Student: The target is an HTH_XRE domain containing protein from an uncultured Caudovirales phage, possibly just one domain of it: MTSLQFRALLEKHGLSQLAFARLANADPRLVRRWADKRRAHPLTMGAEMRILMALQSKGISSKAAP

The starting antibody Fv, numbered sequentially along each chain, is: VH: QVQLQESGPGLVKPSETLSLTCTVSGGGSITSISFLGWIRQPPGKGLEWIGSIFDGVITSYNPSLKSRVTISVDTSKNQFSLKMNSMTAADTAVYYCARHILNFPYIPGRITLRIKSYWGQGTLVTVSS VL: QSALTQPPSVSGAPGQRVAISCTGSSASINSGFNVHWYQQLPRTAPKLLIYGNSKRPSGVPDRFSGSQSGTSASLVITGLQPEDEADYFCQSPYNSPFVAVFGTGTKVTVL

A model of the two together, with the target as the first chain:
Amino acid sequence: MTSLQFRALLEKHGLSQLAFARLANADPRLVRRWADKRRAHPLTMGAEMRILMALQSKGISSKAAP
Amino acid sequence: QVQLQESGPGLVKPSETLSLTCTVSGGGSITSISFLGWIRQPPGKGLEWIGSIFDGVITSYNPSLKSRVTISVDTSKNQFSLKMNSMTAADTAVYYCARHILNFPYIPGRITLRIKSYWGQGTLVTVSS
Amino acid sequence: QSALTQPPSVSGAPGQRVAISCTGSSASINSGFNVHWYQQLPRTAPKLLIYGNSKRPSGVPDRFSGSQSGTSASLVITGLQPEDEADYFCQSPYNSPFVAVFGTGTKVTVL
Repeated sequence: MTSLQFRALLEKHGLSQLAFARLANADPRLVRRWADKRRAHPLTMGAEMRILMALQSKGISSKAAP
Repeated sequence: QVQLQESGPGLVKPSETLSLTCTVSGGGSITSISFLGWIRQPPGKGLEWIGSIFDGVITSYNPSLKSRVTISVDTSKNQFSLKMNSMTAADTAVYYCARHILNFPYIPGRITLRIKSYWGQGTLVTVSS
Repeated sequence: QSALTQPPSVSGAPGQRVAISCTGSSASINSGFNVHWYQQLPRTAPKLLIYGNSKRPSGVPDRFSGSQSGTSASLVITGLQPEDEADYFCQSPYNSPFVAVFGTGTKVTVL
């Protein structure tokens, strides 16, 4: 996954970087680096796993009981 | 009921480009949190994953095919497509489209992921002069 | 991208137990990734049989079970039935949760 793809993912879900960091339980500075337009290298497998888990958790939050 | 159907030519000449479309009926938008994928199977052989698009945004490809494969989505038609360049006889196969929907049933105190899998019937593509 | 290794065939009489191995690498099975299993009846599309290593979708009989350990996964069919004669494929992520690889496939023959 590239930073461009990650930014497109955030845009699709209407999530700011800060909102995503809260959803993913991640440091906002780390999420900013994932989204950085100057980032040349793809996101790591670890970052990809955290992103996938956070998106799955978003589905859980929308269906979960209090 | 979710149904997938592949469409496209059954015969392709060597060096030409294959173009297949998968039409998804039922089950709402295809850009939800799901994998939309293409898989092929040469006659009498095993399954080969070609690639997928996750959540309508994240495209990923089989590294051995990546240089000649493109997967795209047309949300207005509820369709996704495969384009494969430079076809050879080795690319003769049944081509399947598939959708894997991620579902989170509520279970107190745990995160439970369920997957619903839907496949098209497959379409035979023959590469021959 | 290397396919996951499966035995080409296994066989058993009705009522017997058969097991199918699926062997990968640390880039596939042993990286916290879940293994899926597909059943393919003759001239049909594959059908999801087991997901998340051991979970059965609705409508799959409990004689089908799955497990994962190390870089290997296993599908077990107990009480083998004539309708279980099919090809079986494992699937795992590879180096990424967004990249997949299938096993080489196993033909189950019911004697």

Tutor: Every structure and effect we discuss comes from a computed model of the complex, not from measurement.

Student: What does heavy Ile33Val do?

Tutor: Predicted affinity falls. In CDR-H1, Ile33 rests against the target's His13. The variant cannot be placed reliably, so its contacts are unknown, but valine is one carbon shorter and may not reach as well.

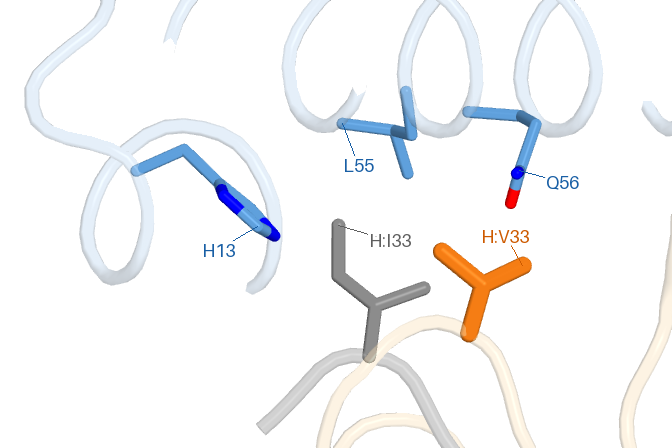
Heavy Ile33Val near target His13, Leu55 and Gln56, with the old side chain gray, the new one orange and target residues blue. Only one of the repeated predictions is pictured each time, with dashes for its possible hydrogen bonds; the discussion ignores those that don't recur across predictions.

Student: And heavy Thr31Ile + Ile58Arg + Thr59Ser?

Tutor: The calculation strongly disfavors it. Thr31 in CDR-H1 has a backbone hydrogen bond with target Lys12. In CDR-H2, Ile58 lies against target Met1 and Gln5, while Thr59 grazes Gln5. Putting a charge on Ile58's partly nonpolar surroundings could be costly, but with no dependable pose and three changes together, none can be singled out.

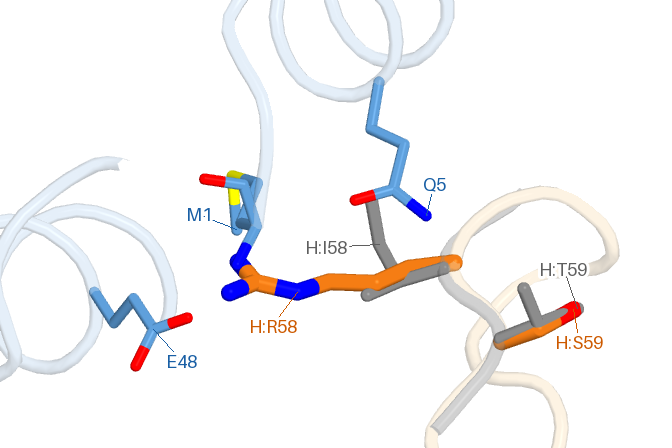
Heavy Ile58Arg and Thr59Ser, overlaid on the reference pose, near target Met1, Gln5 and Glu48.

Student: How about heavy Leu102Met?

Tutor: It underperforms in silico. Leu102 in CDR-H3 only brushes target Gln56, and the variant's placement is uncertain. Methionine is more flexible than leucine, but so faint a contact doesn't explain the loss.

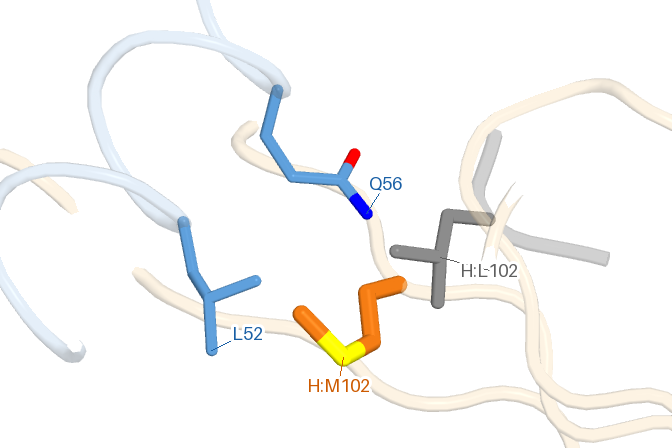
Heavy Leu102Met beside target Leu52 and Gln56.

Student: What happens with heavy Thr59Tyr?

Tutor: Predicted affinity is lower. Thr59 sits at the edge of the interface, by target Gln5. The model doesn't settle on a pose, so whether the ring crowds the target or disturbs its own loop stays open.

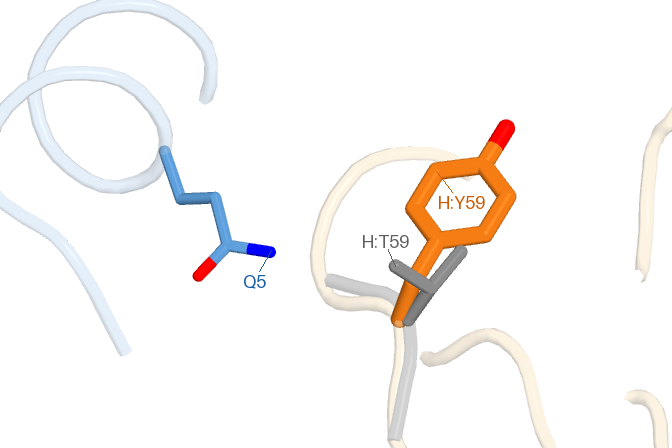
Heavy Thr59Tyr, overlaid on the reference pose, near target Gln5.

Student: And heavy Val57Phe?

Tutor: This is disfavored by the calculation. Val57 in CDR-H2 nestles against Ala8, Leu9 and Lys12 on a target helix. The new arrangement is unclear, but a spot that suits compact valine may lack room for a ring.

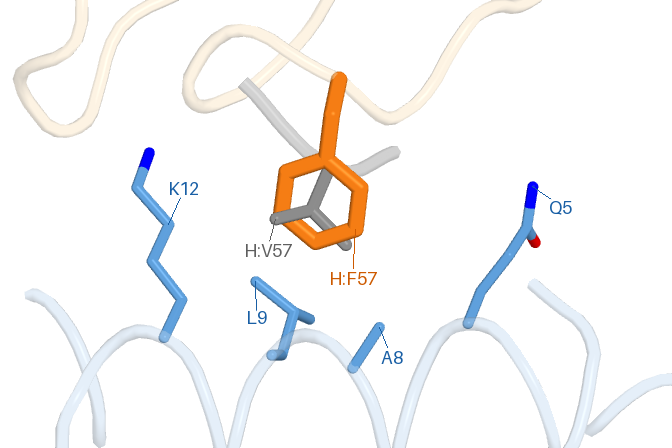
Heavy Val57Phe among target Gln5, Ala8, Leu9 and Lys12.

Student: What about heavy Leu102Arg + Phe104Leu + light Pro97Gln?

Tutor: Predicted affinity falls sharply. Besides Leu102's faint touch on target Gln56, this alters two broader contacts: heavy Phe104 with target Gln56, Gly59 and Ile60, and light Pro97, in CDR-L3, with target Glu48, Met49 and Leu52. No trustworthy pose emerges. Losing nonpolar surface may hurt, though the changes can't be separated.

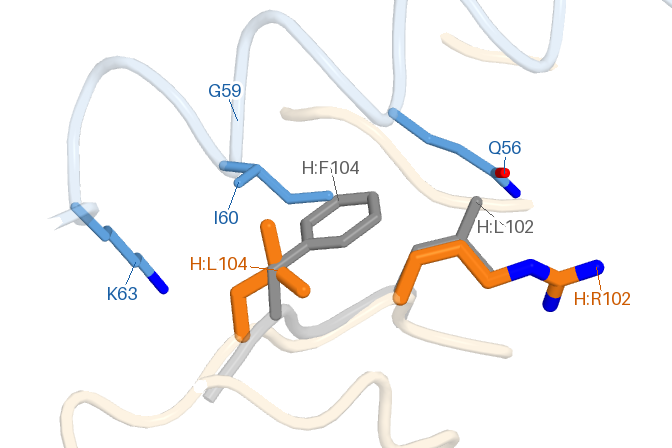
Heavy Phe104Leu and Leu102Arg, overlaid on the reference pose, near target Gln56, Gly59, Ile60 and Lys63.

Student: How does heavy Ile58Tyr fare on its own?

Tutor: Predicted affinity is much lower, and the complex is poorly defined. I infer that the surface at target Met1 and Gln5 suits a branched aliphatic side chain better than a larger, more polar one. That also fits the earlier variant containing Arg58.

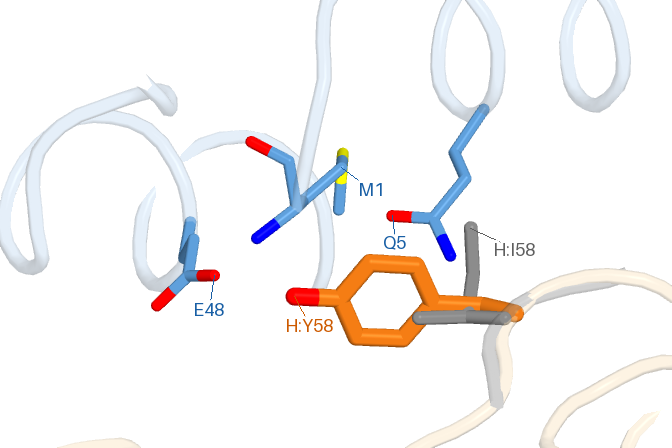
Heavy Ile58Tyr, overlaid on the reference pose, near target Met1, Gln5 and Glu48.

Student: And heavy Phe54Tyr?

Tutor: The variant underperforms in silico. Phe54 in CDR-H2 lies against target Leu52 and Leu55. There is no reliable structure to inspect, but leucine side chains offer the added hydroxyl no hydrogen bond, so burying it there would probably be costly.

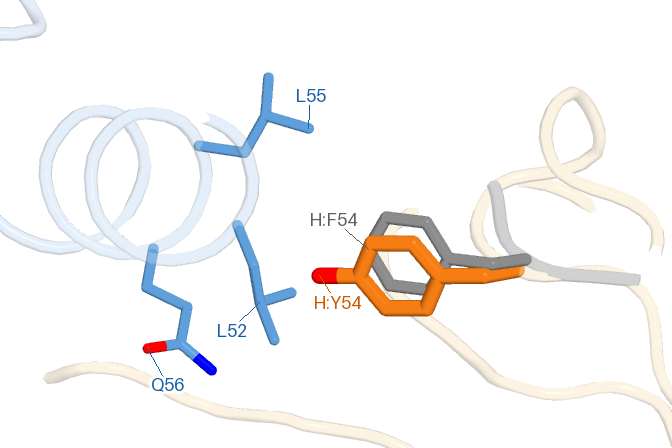
Heavy Phe54Tyr, overlaid on the reference pose, near target Leu52, Leu55 and Gln56.

Student: What does heavy Val57Tyr give?

Tutor: Lower predicted affinity, again with an uncertain pose. Both aromatic replacements do worse than valine, which suggests that space against target Ala8, Leu9 and Lys12 is limited, with or without a hydroxyl.

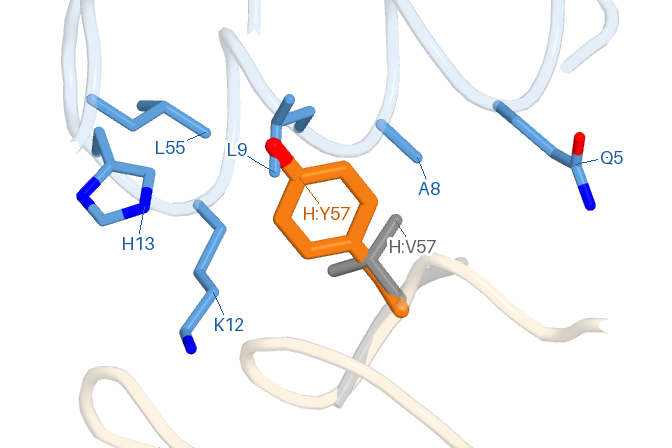
Heavy Val57Tyr, overlaid on the reference pose, near target Ala8, Leu9 and Lys12.

Student: What about heavy Tyr106Thr?

Tutor: Predicted affinity rises, and this variant becomes the reference. Tyr106 in CDR-H3 leans on Ala65, near the target's C-terminus, whereas threonine makes no lasting contact with the target. Losing a contact doesn't explain a gain; perhaps the smaller residue lets the loop sit more comfortably.

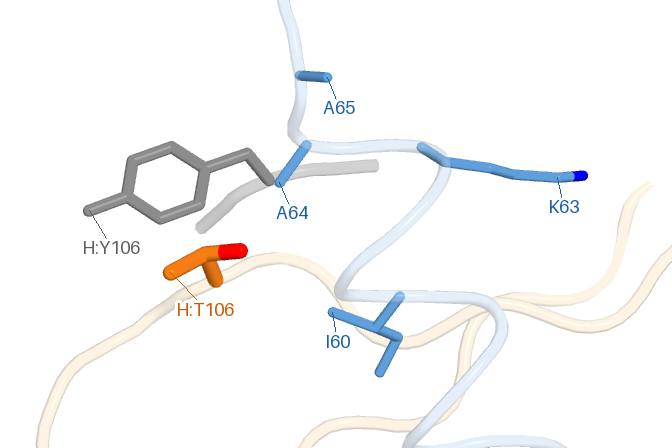
Heavy Tyr106Thr near target Ile60, Lys63, Ala64 and Ala65.

Student: And heavy Asp55Trp + Asn103Arg + light Gly32Trp?

Tutor: It underperforms badly in silico. Heavy Asp55, in CDR-H2, touches target Leu9 and Lys12, forms a salt bridge and a backbone hydrogen bond with Lys12, and hydrogen bonds to His13. Tryptophan cannot supply that charge. Heavy Asn103 and light Gly32 only skim target Lys63 and Met49, respectively. Losing Asp55 is a plausible cause, but it isn't isolated, and the pose is unresolved.

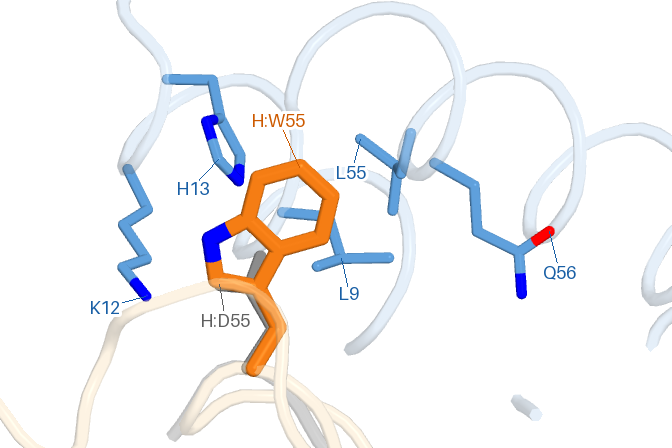
Heavy Asp55Trp, overlaid on the reference pose, near target Leu9, Lys12 and His13.

Student: How about light Pro97Leu?

Tutor: The calculation favors it, so it joins Thr106 in the reference. Proline contacts target Glu48, Met49 and Leu52. Leucine keeps the first two, reaches Met45 instead of Leu52, and adds a backbone hydrogen bond to Glu48. Its nonpolar side chain likely suits the methionines, and unlike proline it has a backbone NH to donate.

The pose also shifts. Heavy Phe104 leaves target Ile60 and gains Met49 and Met53, while heavy Phe54 loses target Leu55 and heavy Leu102 loses target Gln56. The benefit may therefore not be purely local.

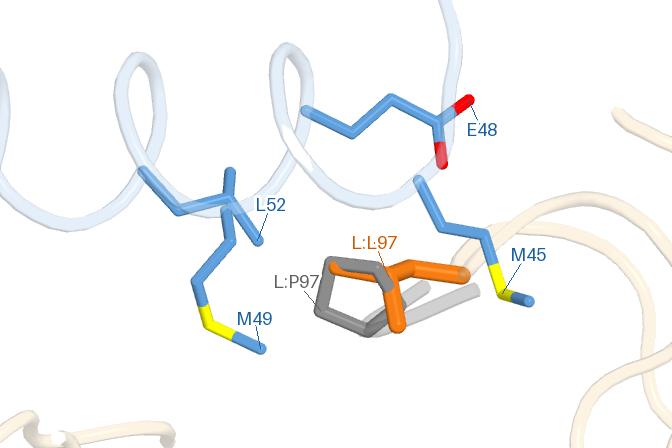
Light Pro97Leu among target Met45, Glu48, Met49 and Leu52.

Student: What happens with heavy Ser32Asp + Gly56Asn + Phe104Tyr?

Tutor: This outperforms the reference in silico, and all three changes are carried forward. In CDR-H1, Ser32's contact with target Ser62 gives way to a salt bridge from Asp32 to target Lys63. Asn56 grazes target Lys12, where glycine made no lasting contact. Phe104 lies against target Met49, Leu52, Met53 and Gln56, with a backbone hydrogen bond to Gln56, but Tyr104 only brushes Gln56 and Ile60.

Meanwhile heavy Phe35 gains target Leu52, and heavy Phe54 and Leu102 recover target Leu55 and Gln56, respectively. The salt bridge and this repacking could both help, but no single change can take the credit.

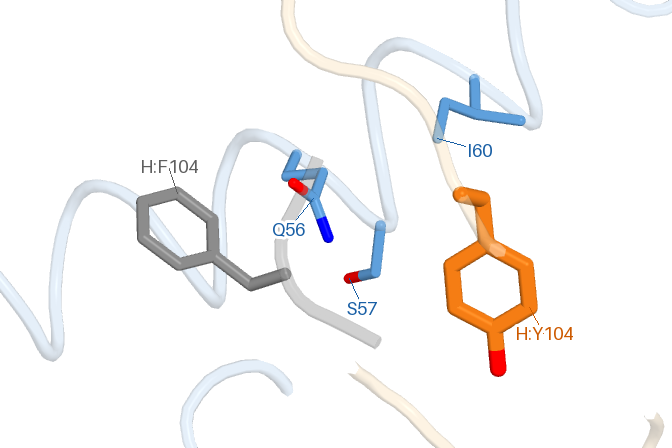
Heavy Phe104Tyr, with the old binder overlaid on the new pose, near target Gln56, Ser57 and Ile60.

Student: And heavy Tyr104Leu?

Tutor: Predicted affinity is about the same, so the reference keeps tyrosine. Leucine makes the same glancing contacts with target Gln56 and Ile60, suggesting that neither ring nor hydroxyl matters much in this pose.

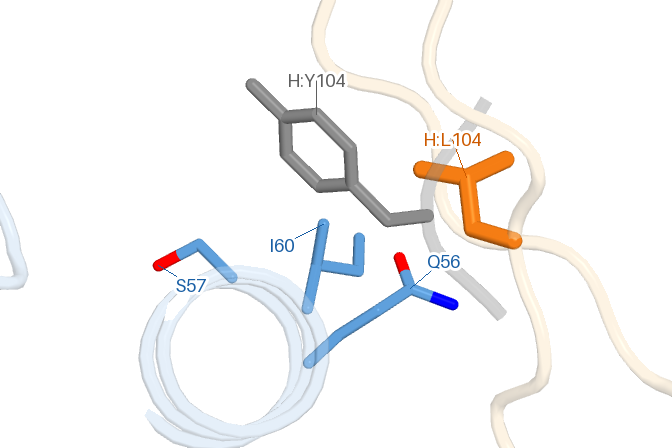
Heavy Tyr104Leu beside target Gln56, Ser57 and Ile60.

Student: What about heavy Tyr104His?

Tutor: The calculation is essentially indifferent, and tyrosine stays. Histidine has no persistent target contact, and light Phe33 in CDR-L1 loses target Met45 and Gly46, with no evident cost. Heavy position 104 now looks peripheral.

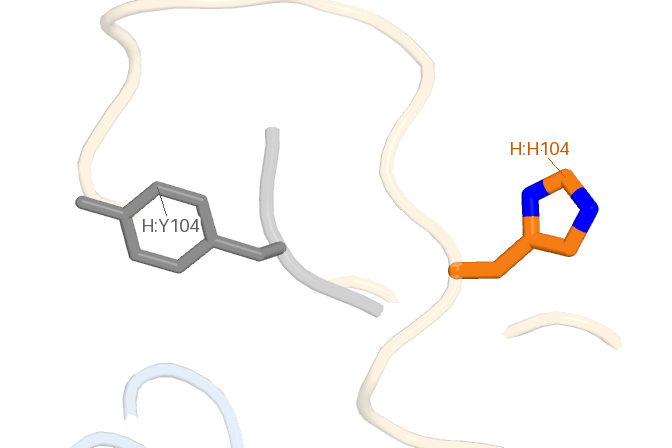
Heavy Tyr104His, with the old binder overlaid on the new pose and no target residue close enough to draw.

Student: How does heavy Asp32Glu fare?

Tutor: It performs on a par in silico, and the reference retains aspartate. Both acids form the salt bridge with target Lys63, whose long, flexible side chain can presumably accommodate the extra carbon.

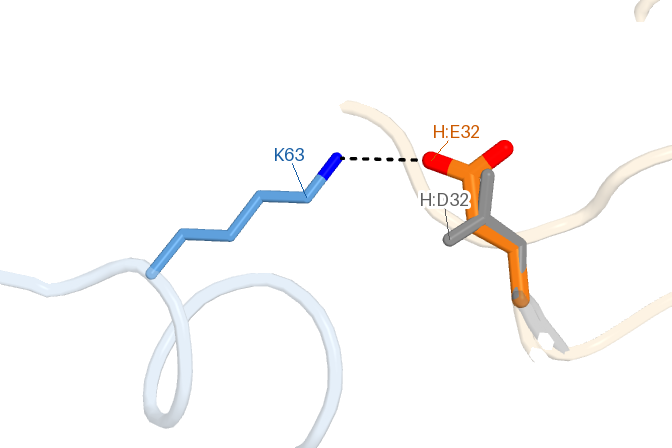
Heavy Asp32Glu with target Lys63.

Student: And light Leu97Lys?

Tutor: Predicted affinity falls steeply. In the reference, Leu97 touches target Met45, Glu48, Met49 and Leu52. Lysine keeps the last three and the backbone hydrogen bond, but loses Met45 and shows no salt bridge to Glu48. Elsewhere, heavy Leu113 loses target Met53, heavy Arg114 loses its backbone hydrogen bond with target Gln56, and light Phe33 loses target Gly46, although heavy Tyr104 settles against Gln56. A charge on this largely nonpolar patch probably unsettles the wider interface.

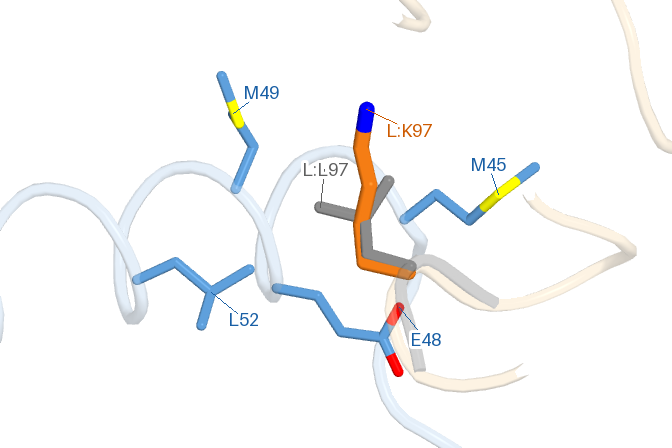
Light Leu97Lys among target Met45, Glu48, Met49 and Leu52.

Student: What does heavy Val57Ser do?

Tutor: It is disfavored by the calculation. Serine loses target Ala8 and only skims Leu9 and Lys12. Since the aromatics also underperform, this spot seems to need a nonpolar side chain that fills it without crowding.

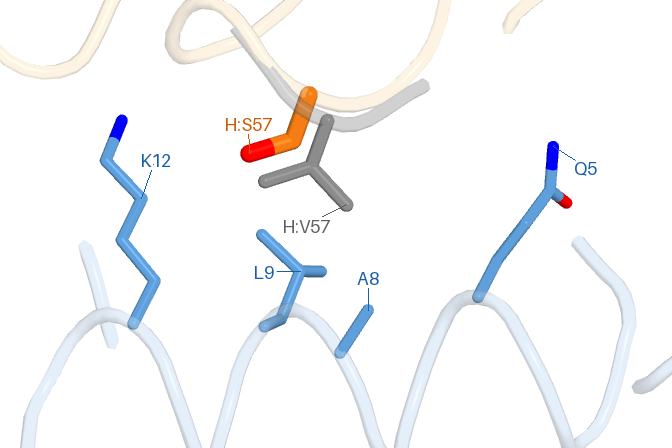
Heavy Val57Ser near target Gln5, Ala8, Leu9 and Lys12.

Student: Which design is best overall?

Tutor: The one with heavy Ser32Asp + Gly56Asn + Phe104Tyr + Tyr106Thr + light Pro97Leu. Its predicted affinity is much higher than the starting design's, and its interface is modelled with confidence: VH: QVQLQESGPGLVKPSETLSLTCTVSGGGSITDISFLGWIRQPPGKGLEWIGSIFDNVITSYNPSLKSRVTISVDTSKNQFSLKMNSMTAADTAVYYCARHILNYPTIPGRITLRIKSYWGQGTLVTVSS VL: QSALTQPPSVSGAPGQRVAISCTGSSASINSGFNVHWYQQLPRTAPKLLIYGNSKRPSGVPDRFSGSQSGTSASLVITGLQPEDEADYFCQSPYNSLFVAVFGTGTKVTVL

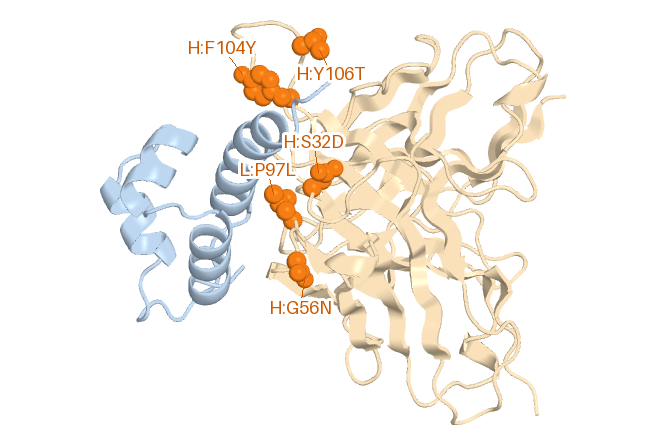
The final complex, with the target pale blue, the binder pale orange and side chains that differ from the start as orange spheres.

Student: So what does this target want from a binder?

Tutor: The predictions favor closely fitted nonpolar side chains on its helices. Light Leu97, with light Phe33 and Phe98, covers the patch around target Met45, Met49 and Leu52, and heavy Leu113 meets Met49 and Met53. Heavy Phe54 lies against target Leu9, Leu52 and Leu55, flanked by heavy Phe35 and Ile33. Heavy Val57 and Ile58 supply branched aliphatic side chains for the stretch from target Met1 to Lys12.

The favored design also pairs acids with the target's lysines: heavy Asp55 with Lys12, and heavy Asp32 with Lys63, where glutamate serves about as well. Hydrogen bonds link light Ser96 and Leu97 to target Glu48, and heavy Thr112 and Arg114, through backbone bonds, to target Gln56. Heavy 104 tolerates several side chains in this pose, and heavy 106 does better with threonine than tyrosine.

The predictions argue against lysine at light 97. On the heavy chain, they disfavor aromatics at 57, tyrosine at 54, 58 or 59, methionine at 102, and shrinking Ile33 or Val57.